Interviewer: The target is small ribosomal subunit protein uS9 from Elusimicrobiota: MGKNEAVRATGRRKNAIAQVRVLPKGEGKITVNAKPVEIYFNGLPHQVRDVRSPLEVIESAKGNDYVVKVIGGGISGQAGAARHAIARALVKVDEKNKKALKAAGFLTRDPRMVERKKSGQPKARKRFQYSKR

The starting nanobody, numbered sequentially along its chain, is: QVQLQESGGGLVQAGGSLRLSCAASGSISLGLFVGWYRQAPGKQRELLASIIDGVRLDYADSVKDRFTISRDNAKNTVYLQINSLKPEDTAVYYCNSQSFPGWDEIDDYWGQGTQVTVSS

In silico complex, binder last:
């Protein structure tokens, strides 16, 4: 029932990229690269707060768990990428979430980003072709 | 077996320059993210420069006006030009390549490093 229906999204900040998978019927737990978010960011409260902030805007989001994978960038960029990925996943869970997340600024990636592809795929030539690696 | 291989390190006088190379060999290609790191004795490894999607560059503030990263996809190689070298740049320099093979997985490859030693 929830196998291939898991909600997934990608987020970006600077040279960091995050992928998230939403697990329904959870308790608001977030893991980053197989570690609790608090452990992954070594207890740094700013980064942890950034990653969790979409859950404070969308109360129903605390009913899910989130599995996040990040690559690239530094710690701040990775936290921003994860926040962006979670926010985009929450819009996919329920389109009604979009207004609040947009107002909070969580649907905008790094202002210094180059142009995003039309469908949200990486800006790619033929070798990227819409699919993720 | 497949590896990332750094080269181009060595001993150089302060003020000098080196060009470091990171070549992927075997069946792998350089990934979506490629970064250059360094680690001096007794210090933590630090990210200096990175390139993502072959086009977006980022630099640590400590090196942004002296280091340049570039990528040659035909040679499956990333370069780090390091100019105006100072004794504090002495470290082992590492290349890292990361990608997402799937939604829940990370490919994460590191080279063995190349020593850069800057004498005064």
């Amino acid at each position: 029932m929830g196998k291939n229906e898991a909600v997934r999204a990608t987020g970006r900040r600077k040279n960091a990229i995050a992928q998230v998978r939403v697990l329904p019927k959870g308790e608001g737990k977030i893991t980053v690269n197989a570690k609790p978010v608090e452990i992954y960011f070594n207890g740094l409260p700013h980064q942890v707060r950034d990653v969790r902030s979409p859950l404070e805007v969308i109360e129903s989001a605390k009913g899910n768990d989130y599995v996040v994978k990040v690559i690239g960038g530094g710690i701040s960029g990775q936290a921003g990428a994860a926040r962006h990925a979670i926010a985009r996943a929450l819009v996919k869970v329920d389109e009604k979430n979009k207004k609040a997340l947009k107002a909070a600024g969580f649907l905008t990636r790094d202002p210094r980003m180059v142009e995003r592809k039309k469908s949200g795929q990486p800006k790619a030539r033929k070798r990227f072709q819409y699919s993720k690696r | 077996q497949v590896q990332l291989q750094e080269s181009g390190g060595g001993l150089v006088q302060a003020g000098g320059s080196l060009r470091l190379s990171c070549a992927a060999s075997g069946s792998i290609s350089l990934g979506l993210f490629v970064g250059w790191y360094r680690q001096a004795p007794g210090k933590q490894r630090e990210l200096l420069a990175s390139i993502i999607d072959g086009v977006r560059l980022d630099y640590a503030d400590s090196v942004k006006d002296r280091f340049t990263i570039s990528r040659d996809n035909a040679k499956n190689t990333v370069y780090l030009q390091i100019n105006s070298l100072k004794p504090e740049d002495t470290a082992v320099y590492y290349c890292n390549s990361q990608s997402f093979p799937g939604w829940d997985e990370i490919d994460d490859y590191w080279g063995q490093g190349t020593q850069v030693t800057v004498s005064s």

Designer: Every structure and binding outcome here is computed, and none is measured.

Interviewer: What happens with lysine in place of the nanobody's Ser50 and tyrosine in place of Leu57, both in CDR2?

Designer: Predicted affinity falls sharply, so the starting sequence remains the working design. Ser50 hydrogen-bonds to the target's Asn15, which Leu57 only grazes, and the mutant has no reliable placement. A long, charged lysine may not fit where serine does.

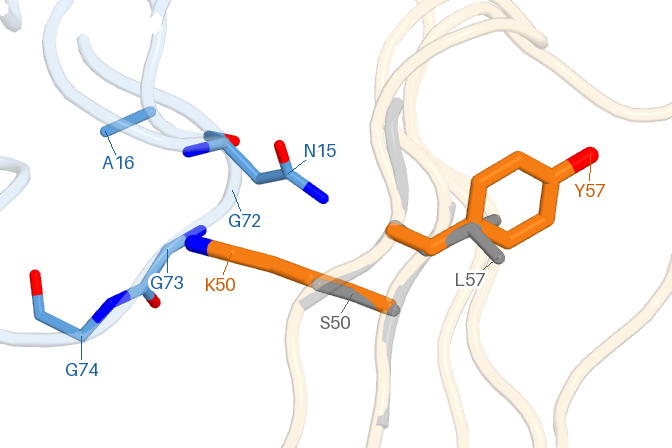
Lysine in place of Ser50 and tyrosine in place of Leu57 on the earlier pose, with old side chains gray, new ones orange, and target residues including Asn15 and Gly73 blue. Each close-up shows one of several predicted models, with close polar atoms joined by dashes; some don't hold up in repeat predictions, and the text doesn't count them.

Interviewer: And in CDR3, proline in place of Phe100 with glutamine in place of Asp104?

Designer: That mutant ranks far lower. Phe100 lies against the target's Ile17, Gln19, Lys69, Val70 and Ile71, while Asp104 forms a salt bridge with its Arg21. Removing both ring and charge may be why no dependable pose emerges.

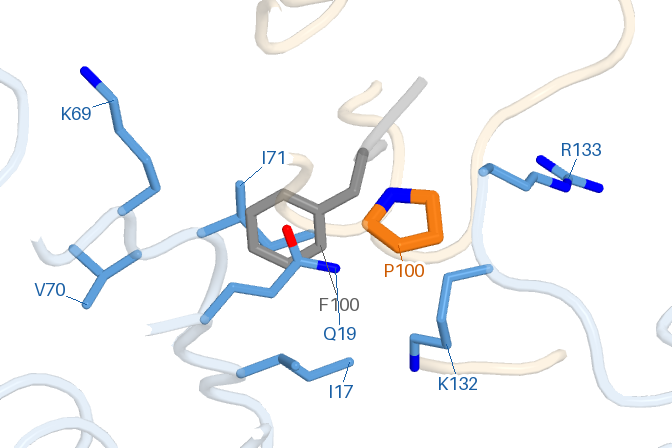
Proline in place of Phe100, overlaid on the earlier pose beside target Ile17, Gln19 and Ile71.

Interviewer: What about tyrosine in place of Phe100, with lysine in place of Leu32 in CDR1?

Designer: It is predicted to bind much more weakly. Both original side chains touch the target's Ile17, and a new hydroxyl and charge may suit that greasy spot poorly. The mutant's own contacts are uncertain.

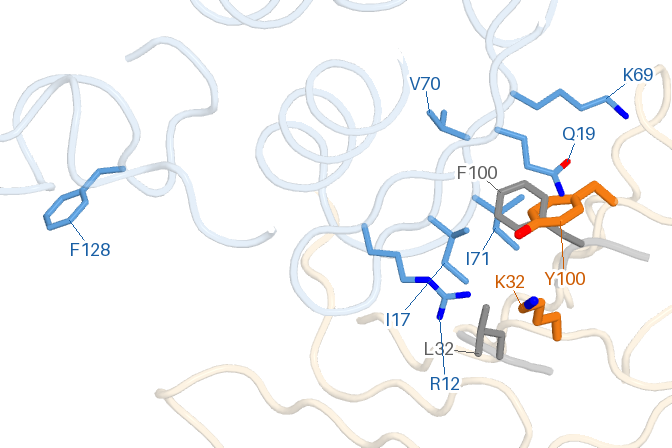
Tyrosine in place of Phe100 and lysine in place of Leu32, near target Ile17 and Ile71.

Interviewer: How does serine in place of Leu57 fare with glutamine in place of Trp103?

Designer: The modelled interaction gets far weaker, with no settled pose. Leu57 offers little contact, but Trp103 in CDR3 covers the target's Arg8, Ala9 and Gln19, so I suspect the loss of its broad ring.

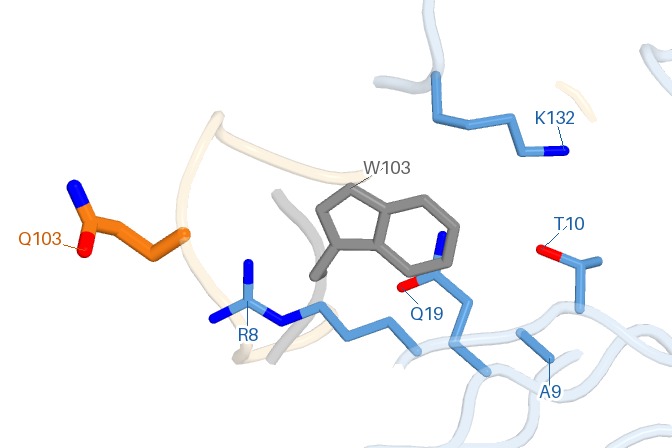
Glutamine in place of Trp103, overlaid on the earlier pose beside target Arg8, Ala9 and Gln19.

Interviewer: Suppose we have phenylalanine in place of Leu32 and tryptophan in place of Pro101.

Designer: By the model, this is much less likely to bind. Leu32 rests on the target's Ile17, whereas Pro101 has no lasting contact. Extra bulk or an altered CDR3 shape could be responsible, but the mutant's position is too uncertain to tell.

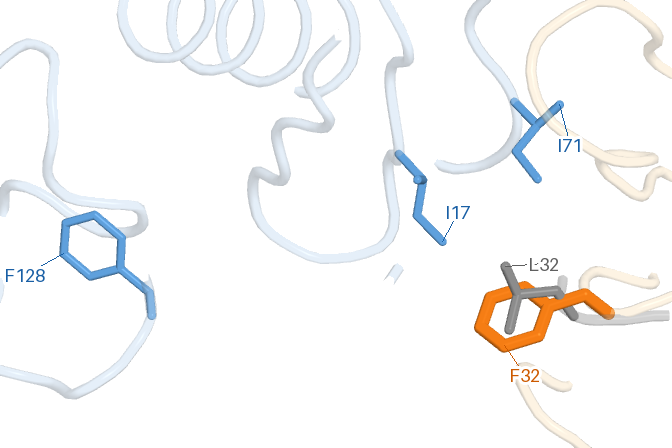
Phenylalanine in place of Leu32, with target Ile17, Ile71 and Phe128.

Interviewer: What comes of valine in place of Pro101 and methionine in place of Ile106?

Designer: Predicted affinity falls. Val101, like the proline, has no steady partner. Ile106 in CDR3 touches the target's Lys69 and Ile71, and methionine keeps only Ile71. The pose shifts, bringing Phe100 against target Ala18. These contacts don't establish which mutation is costly.

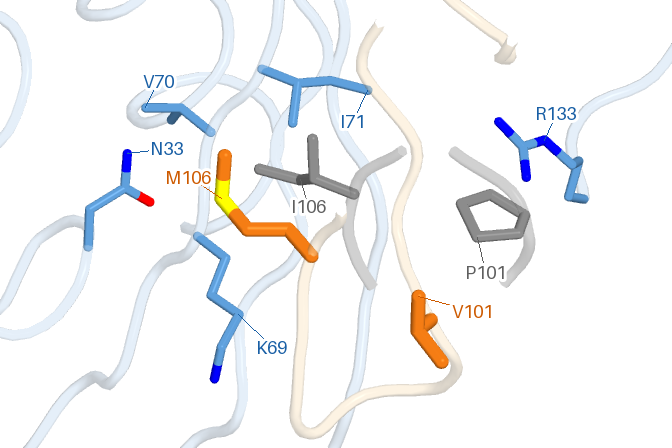
Methionine in place of Ile106 and valine in place of Pro101, with target Lys69 and Ile71.

Interviewer: And arginine in place of Phe100, with isoleucine in place of Pro101?

Designer: The mutant ranks far lower and cannot be placed reliably. Arginine puts a flexible, charged chain where a flat ring lies across the target's strands, probably a poor exchange, though losing the proline may also matter.

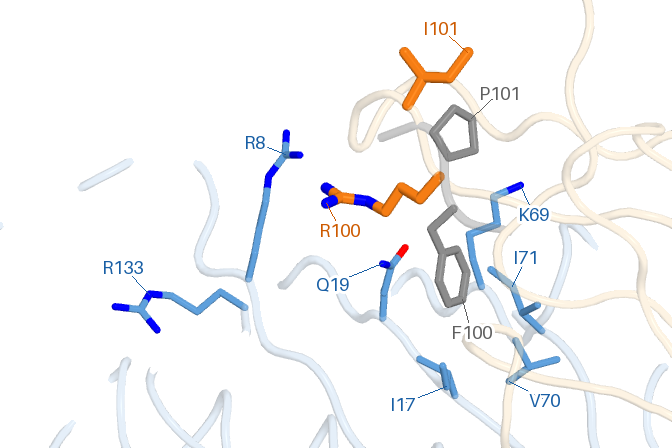
Arginine in place of Phe100 and isoleucine in place of Pro101, with target Ile17, Gln19 and Ile71.

Interviewer: What about asparagine in place of Asp58 and glutamine in place of Asp104?

Designer: The modelled interaction gets weaker. Asn58 in CDR2 hydrogen-bonds to target Asn15 but lacks the salt bridge to Lys14, and Gln104 merely brushes target Arg21 and Lys69. In the shifted pose, Gly102 and Trp103 gain backbone hydrogen bonds to target Lys69, which apparently don't make up for the lost charge pairs.

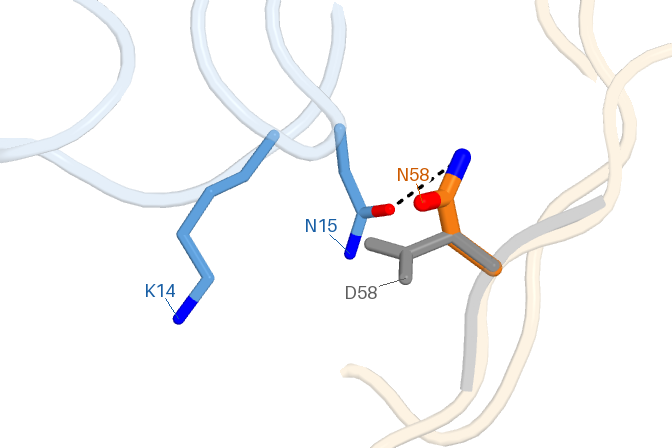
Asparagine in place of Asp58 near target Lys14 and Asn15, with the old binder overlaid on the new pose.

Interviewer: How about glutamine in place of Leu32 and tryptophan in place of Asp104?

Designer: Predicted affinity rises, and this becomes the working design. Gln32 keeps the contact with target Ile17. Trp104 gives up the salt bridge but spreads over the target's Arg8, Gln19, Val20 and Arg21, with a backbone hydrogen bond to Gln19. As the pose shifts, Phe100 reaches target Ala18, Gly102 bonds to target Gln19, and Trp103 meets target Thr10. Long polar side chains offer a ring plenty of carbon surface, which may outweigh the charge pair, although neither mutation is tested alone.

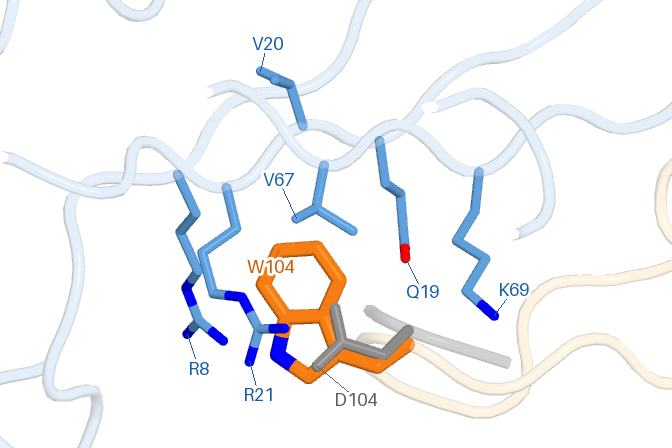
Tryptophan in place of Asp104, with target Arg8, Gln19, Val20 and Arg21.

Interviewer: From there, what does alanine in place of Ile52 do alongside proline in place of Asp58?

Designer: The result is predicted to bind far more weakly, without a trustworthy pose. Ile52 sits against the target's Asn15 and Ile17, while Asp58 now only skims its Lys14 and Asn15. Alanine probably sacrifices packing, and proline could distort CDR2.

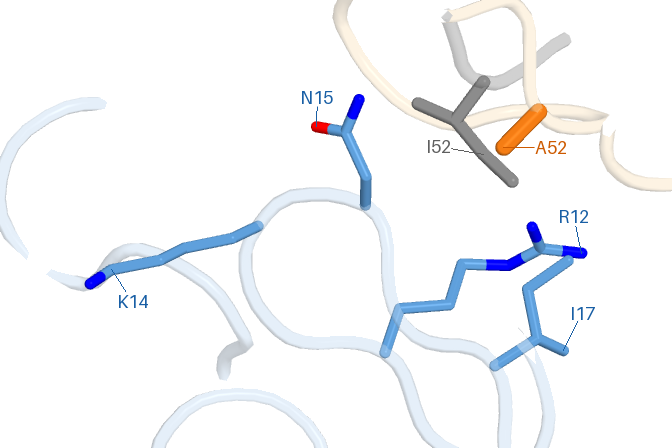
Alanine in place of Ile52, with target Asn15 and Ile17.

Interviewer: And phenylalanine in place of Arg56, with glycine in place of Phe100?

Designer: It ranks far below the working design, and its placement is unresolved. Arg56 in CDR2 makes a backbone hydrogen bond to target Asn15, which another residue might preserve. Glycine leaves no side chain to cover the target's Ile17 and Ile71, making it the likelier cause.

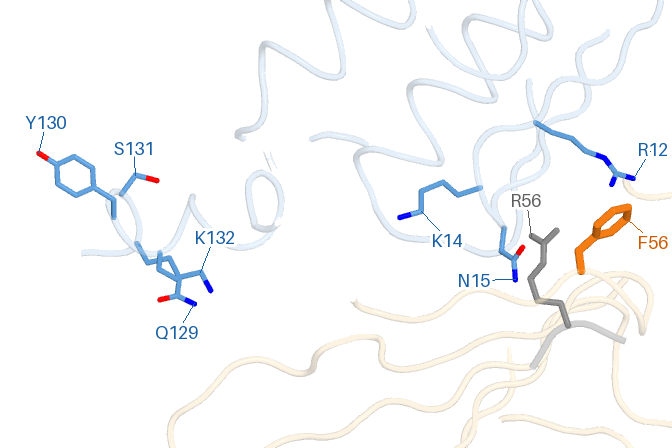
Phenylalanine in place of Arg56, with target Arg12, Lys14 and Asn15.

Interviewer: What follows from glutamine in place of Phe33 and aspartate in place of Phe100?

Designer: Predicted affinity drops steeply, and no convincing complex forms. Phe33 in CDR1 lies on the target's Gly72, where the lack of a side chain lets a ring approach the backbone. Small or polar replacements probably cannot reproduce that packing, or Phe100's across the neighbouring strands.

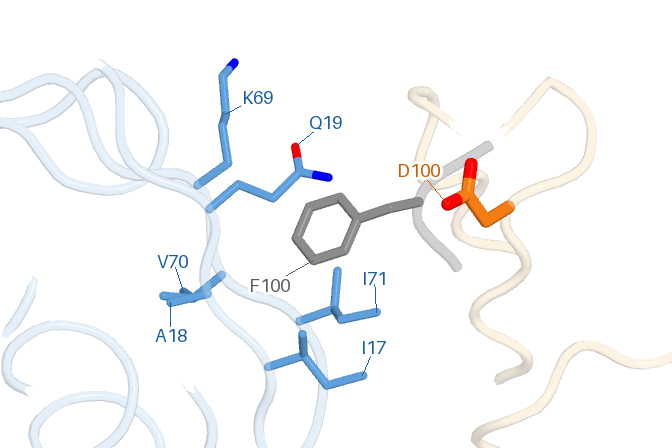
Aspartate in place of Phe100, overlaid on the earlier pose beside target Ile17, Gln19 and Ile71.

Interviewer: Take tyrosine in place of Arg56, phenylalanine in place of Leu57 and valine in place of Phe100.

Designer: Binding becomes much less likely, by the model, with no clear pose. Valine is hydrophobic but may be too short to span Phe100's patch. The new rings near target Asn15 could also interfere.

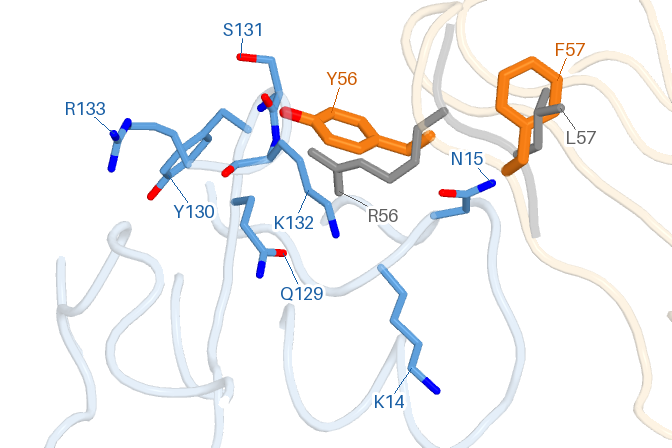
Tyrosine in place of Arg56 and phenylalanine in place of Leu57, overlaid on the earlier pose beside target Lys14 and Asn15.

Interviewer: What about histidine in place of Leu57 and methionine in place of Ile106?

Designer: This mutant is predicted to bind more tightly, and both mutations join the working design. His57 grazes target Asn15 as leucine does, and Met106 again keeps target Ile71 but loses Lys69. Trp104 leaves the target's Arg8 and gains its Val67, Val68 and Lys69, while Gly102's hydrogen bond and Trp103's contact with target Thr10 disappear. Trp104's new packing may explain the gain. Since Met106 also appears in an earlier, lower-ranking mutant, methionine cannot simply take the credit.

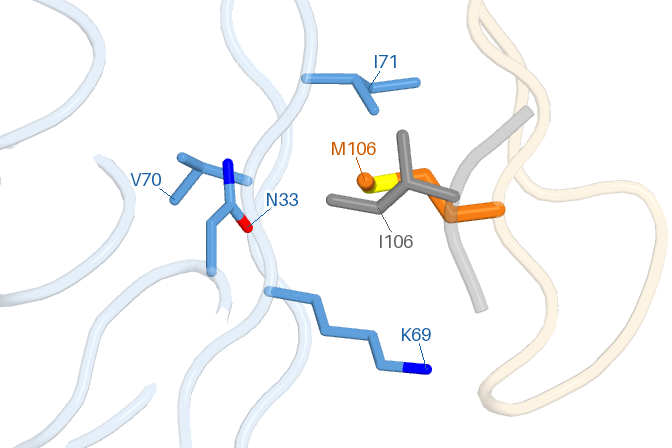
Methionine in place of Ile106 near target Lys69 and Ile71, with the old binder overlaid on the new pose.

Interviewer: And leucine in place of Phe100, with tyrosine in place of Trp103?

Designer: The modelled interaction gets much weaker. Leu100 reaches only the target's Gln19 and Ile71, and Tyr103 keeps target Arg8 and Gln19 but loses Ala9. Trp104 also loses its hold on target Gln19 and Val20, suggesting that these large CDR3 rings support one another.

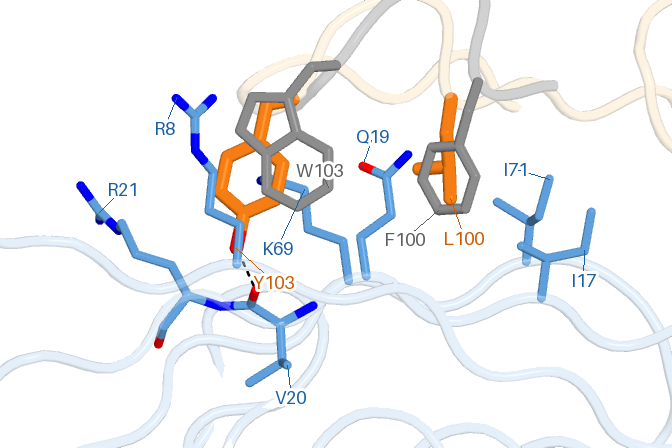
Tyrosine in place of Trp103 and leucine in place of Phe100, with target Arg8, Gln19 and Ile71.

Interviewer: How does asparagine in place of Gln32 fare with arginine in place of Ser50?

Designer: It ranks far lower, with no reliable placement. Gln32 by now has only glancing contacts, whereas Ser50 still hydrogen-bonds to target Asn15. As with lysine, a long positive side chain probably crowds that spot.

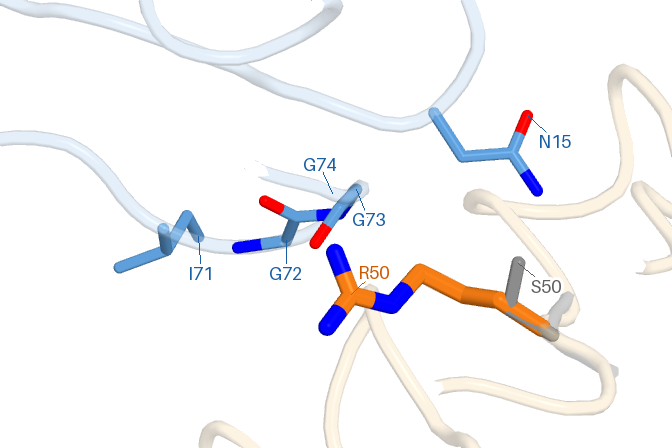
Arginine in place of Ser50, overlaid on the earlier pose beside target Asn15, Gly72 and Gly73.

Interviewer: Consider tyrosine in place of Phe33, leucine in place of Ile52 and asparagine in place of Arg56.

Designer: Predicted affinity rises, and the working design takes all three. Tyr33 stays on target Gly72 and adds Asn15, while Leu52 preserves the packing against target Asn15 and Ile17. Asn56 keeps the backbone hydrogen bond to target Asn15 and loses a bond to the backbone of Lys14, but no longer holds a positive charge near target Arg109. Gln32 also settles against target Ile71. Less repulsion and fuller packing may both contribute.

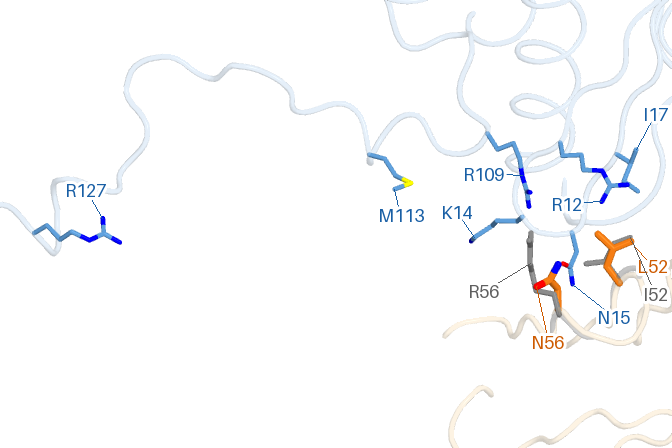
Asparagine in place of Arg56 and leucine in place of Ile52, with target Asn15, Ile17 and Arg109.

Interviewer: What happens with arginine in place of Gln98 and arginine in place of Gly102?

Designer: That mutant is predicted to bind far more weakly. Arg98 still touches target Ile71 but lacks glutamine's hydrogen bond to the backbone of target Gly72. Arg102 finds no steady partner where glycine brushes target Gln19, and Gln32 loses its packing. Added positive charge may also be unwelcome on this basic surface.

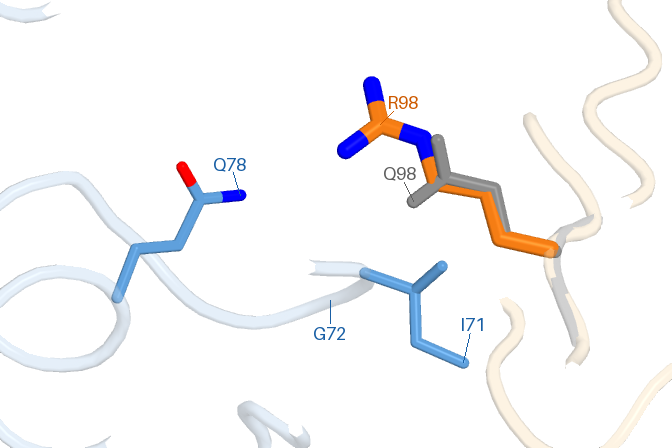
Arginine in place of Gln98 near target Ile71 and Gly72, with the old binder overlaid on the new pose.

Interviewer: Which design is best overall?

Designer: The one carrying Gln32, Tyr33, Leu52, Asn56, His57, Trp104 and Met106. It ranks far higher than the start and has a confidently predicted interface: QVQLQESGGGLVQAGGSLRLSCAASGSISLGQYVGWYRQAPGKQRELLASILDGVNHDYADSVKDRFTISRDNAKNTVYLQINSLKPEDTAVYYCNSQSFPGWWEMDDYWGQGTQVTVSS

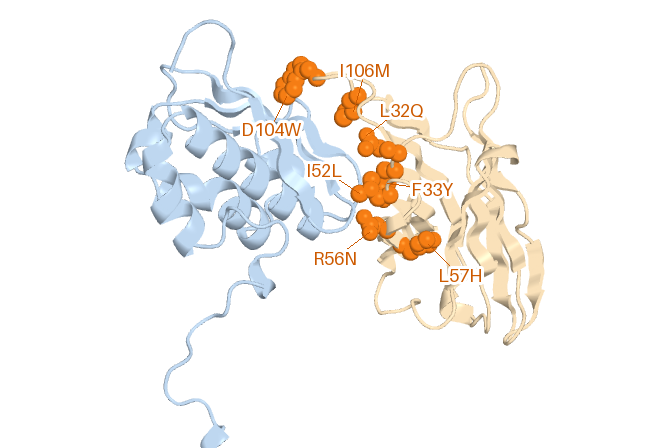
The whole final complex, with the target pale blue, the binder pale orange and side chains that differ from the start as orange spheres.

Interviewer: So what does this target want from a binder?

Designer: The predictions favor large CDR3 rings across its strands: Phe100 over target Ile17 and Ile71, Trp103 over target Arg8 and Gln19, and Trp104 spanning target Gln19 to Arg21 and Val67 to Lys69. Around the target's Asn15 and Gly72, they favor a small hydrogen-bonding Ser50, an aromatic residue at 33, an aliphatic one at 52, a neutral Asn56, and Gln98 bonding to the target's backbone. The binder's Asp53 pairs with target Arg12, though no mutant tests it.

They disfavor replacing Phe100, shrinking Trp103 or residue 52, and adding lysine or arginine at this interface. Because every mutant combines mutations, each of these preferences remains an inference.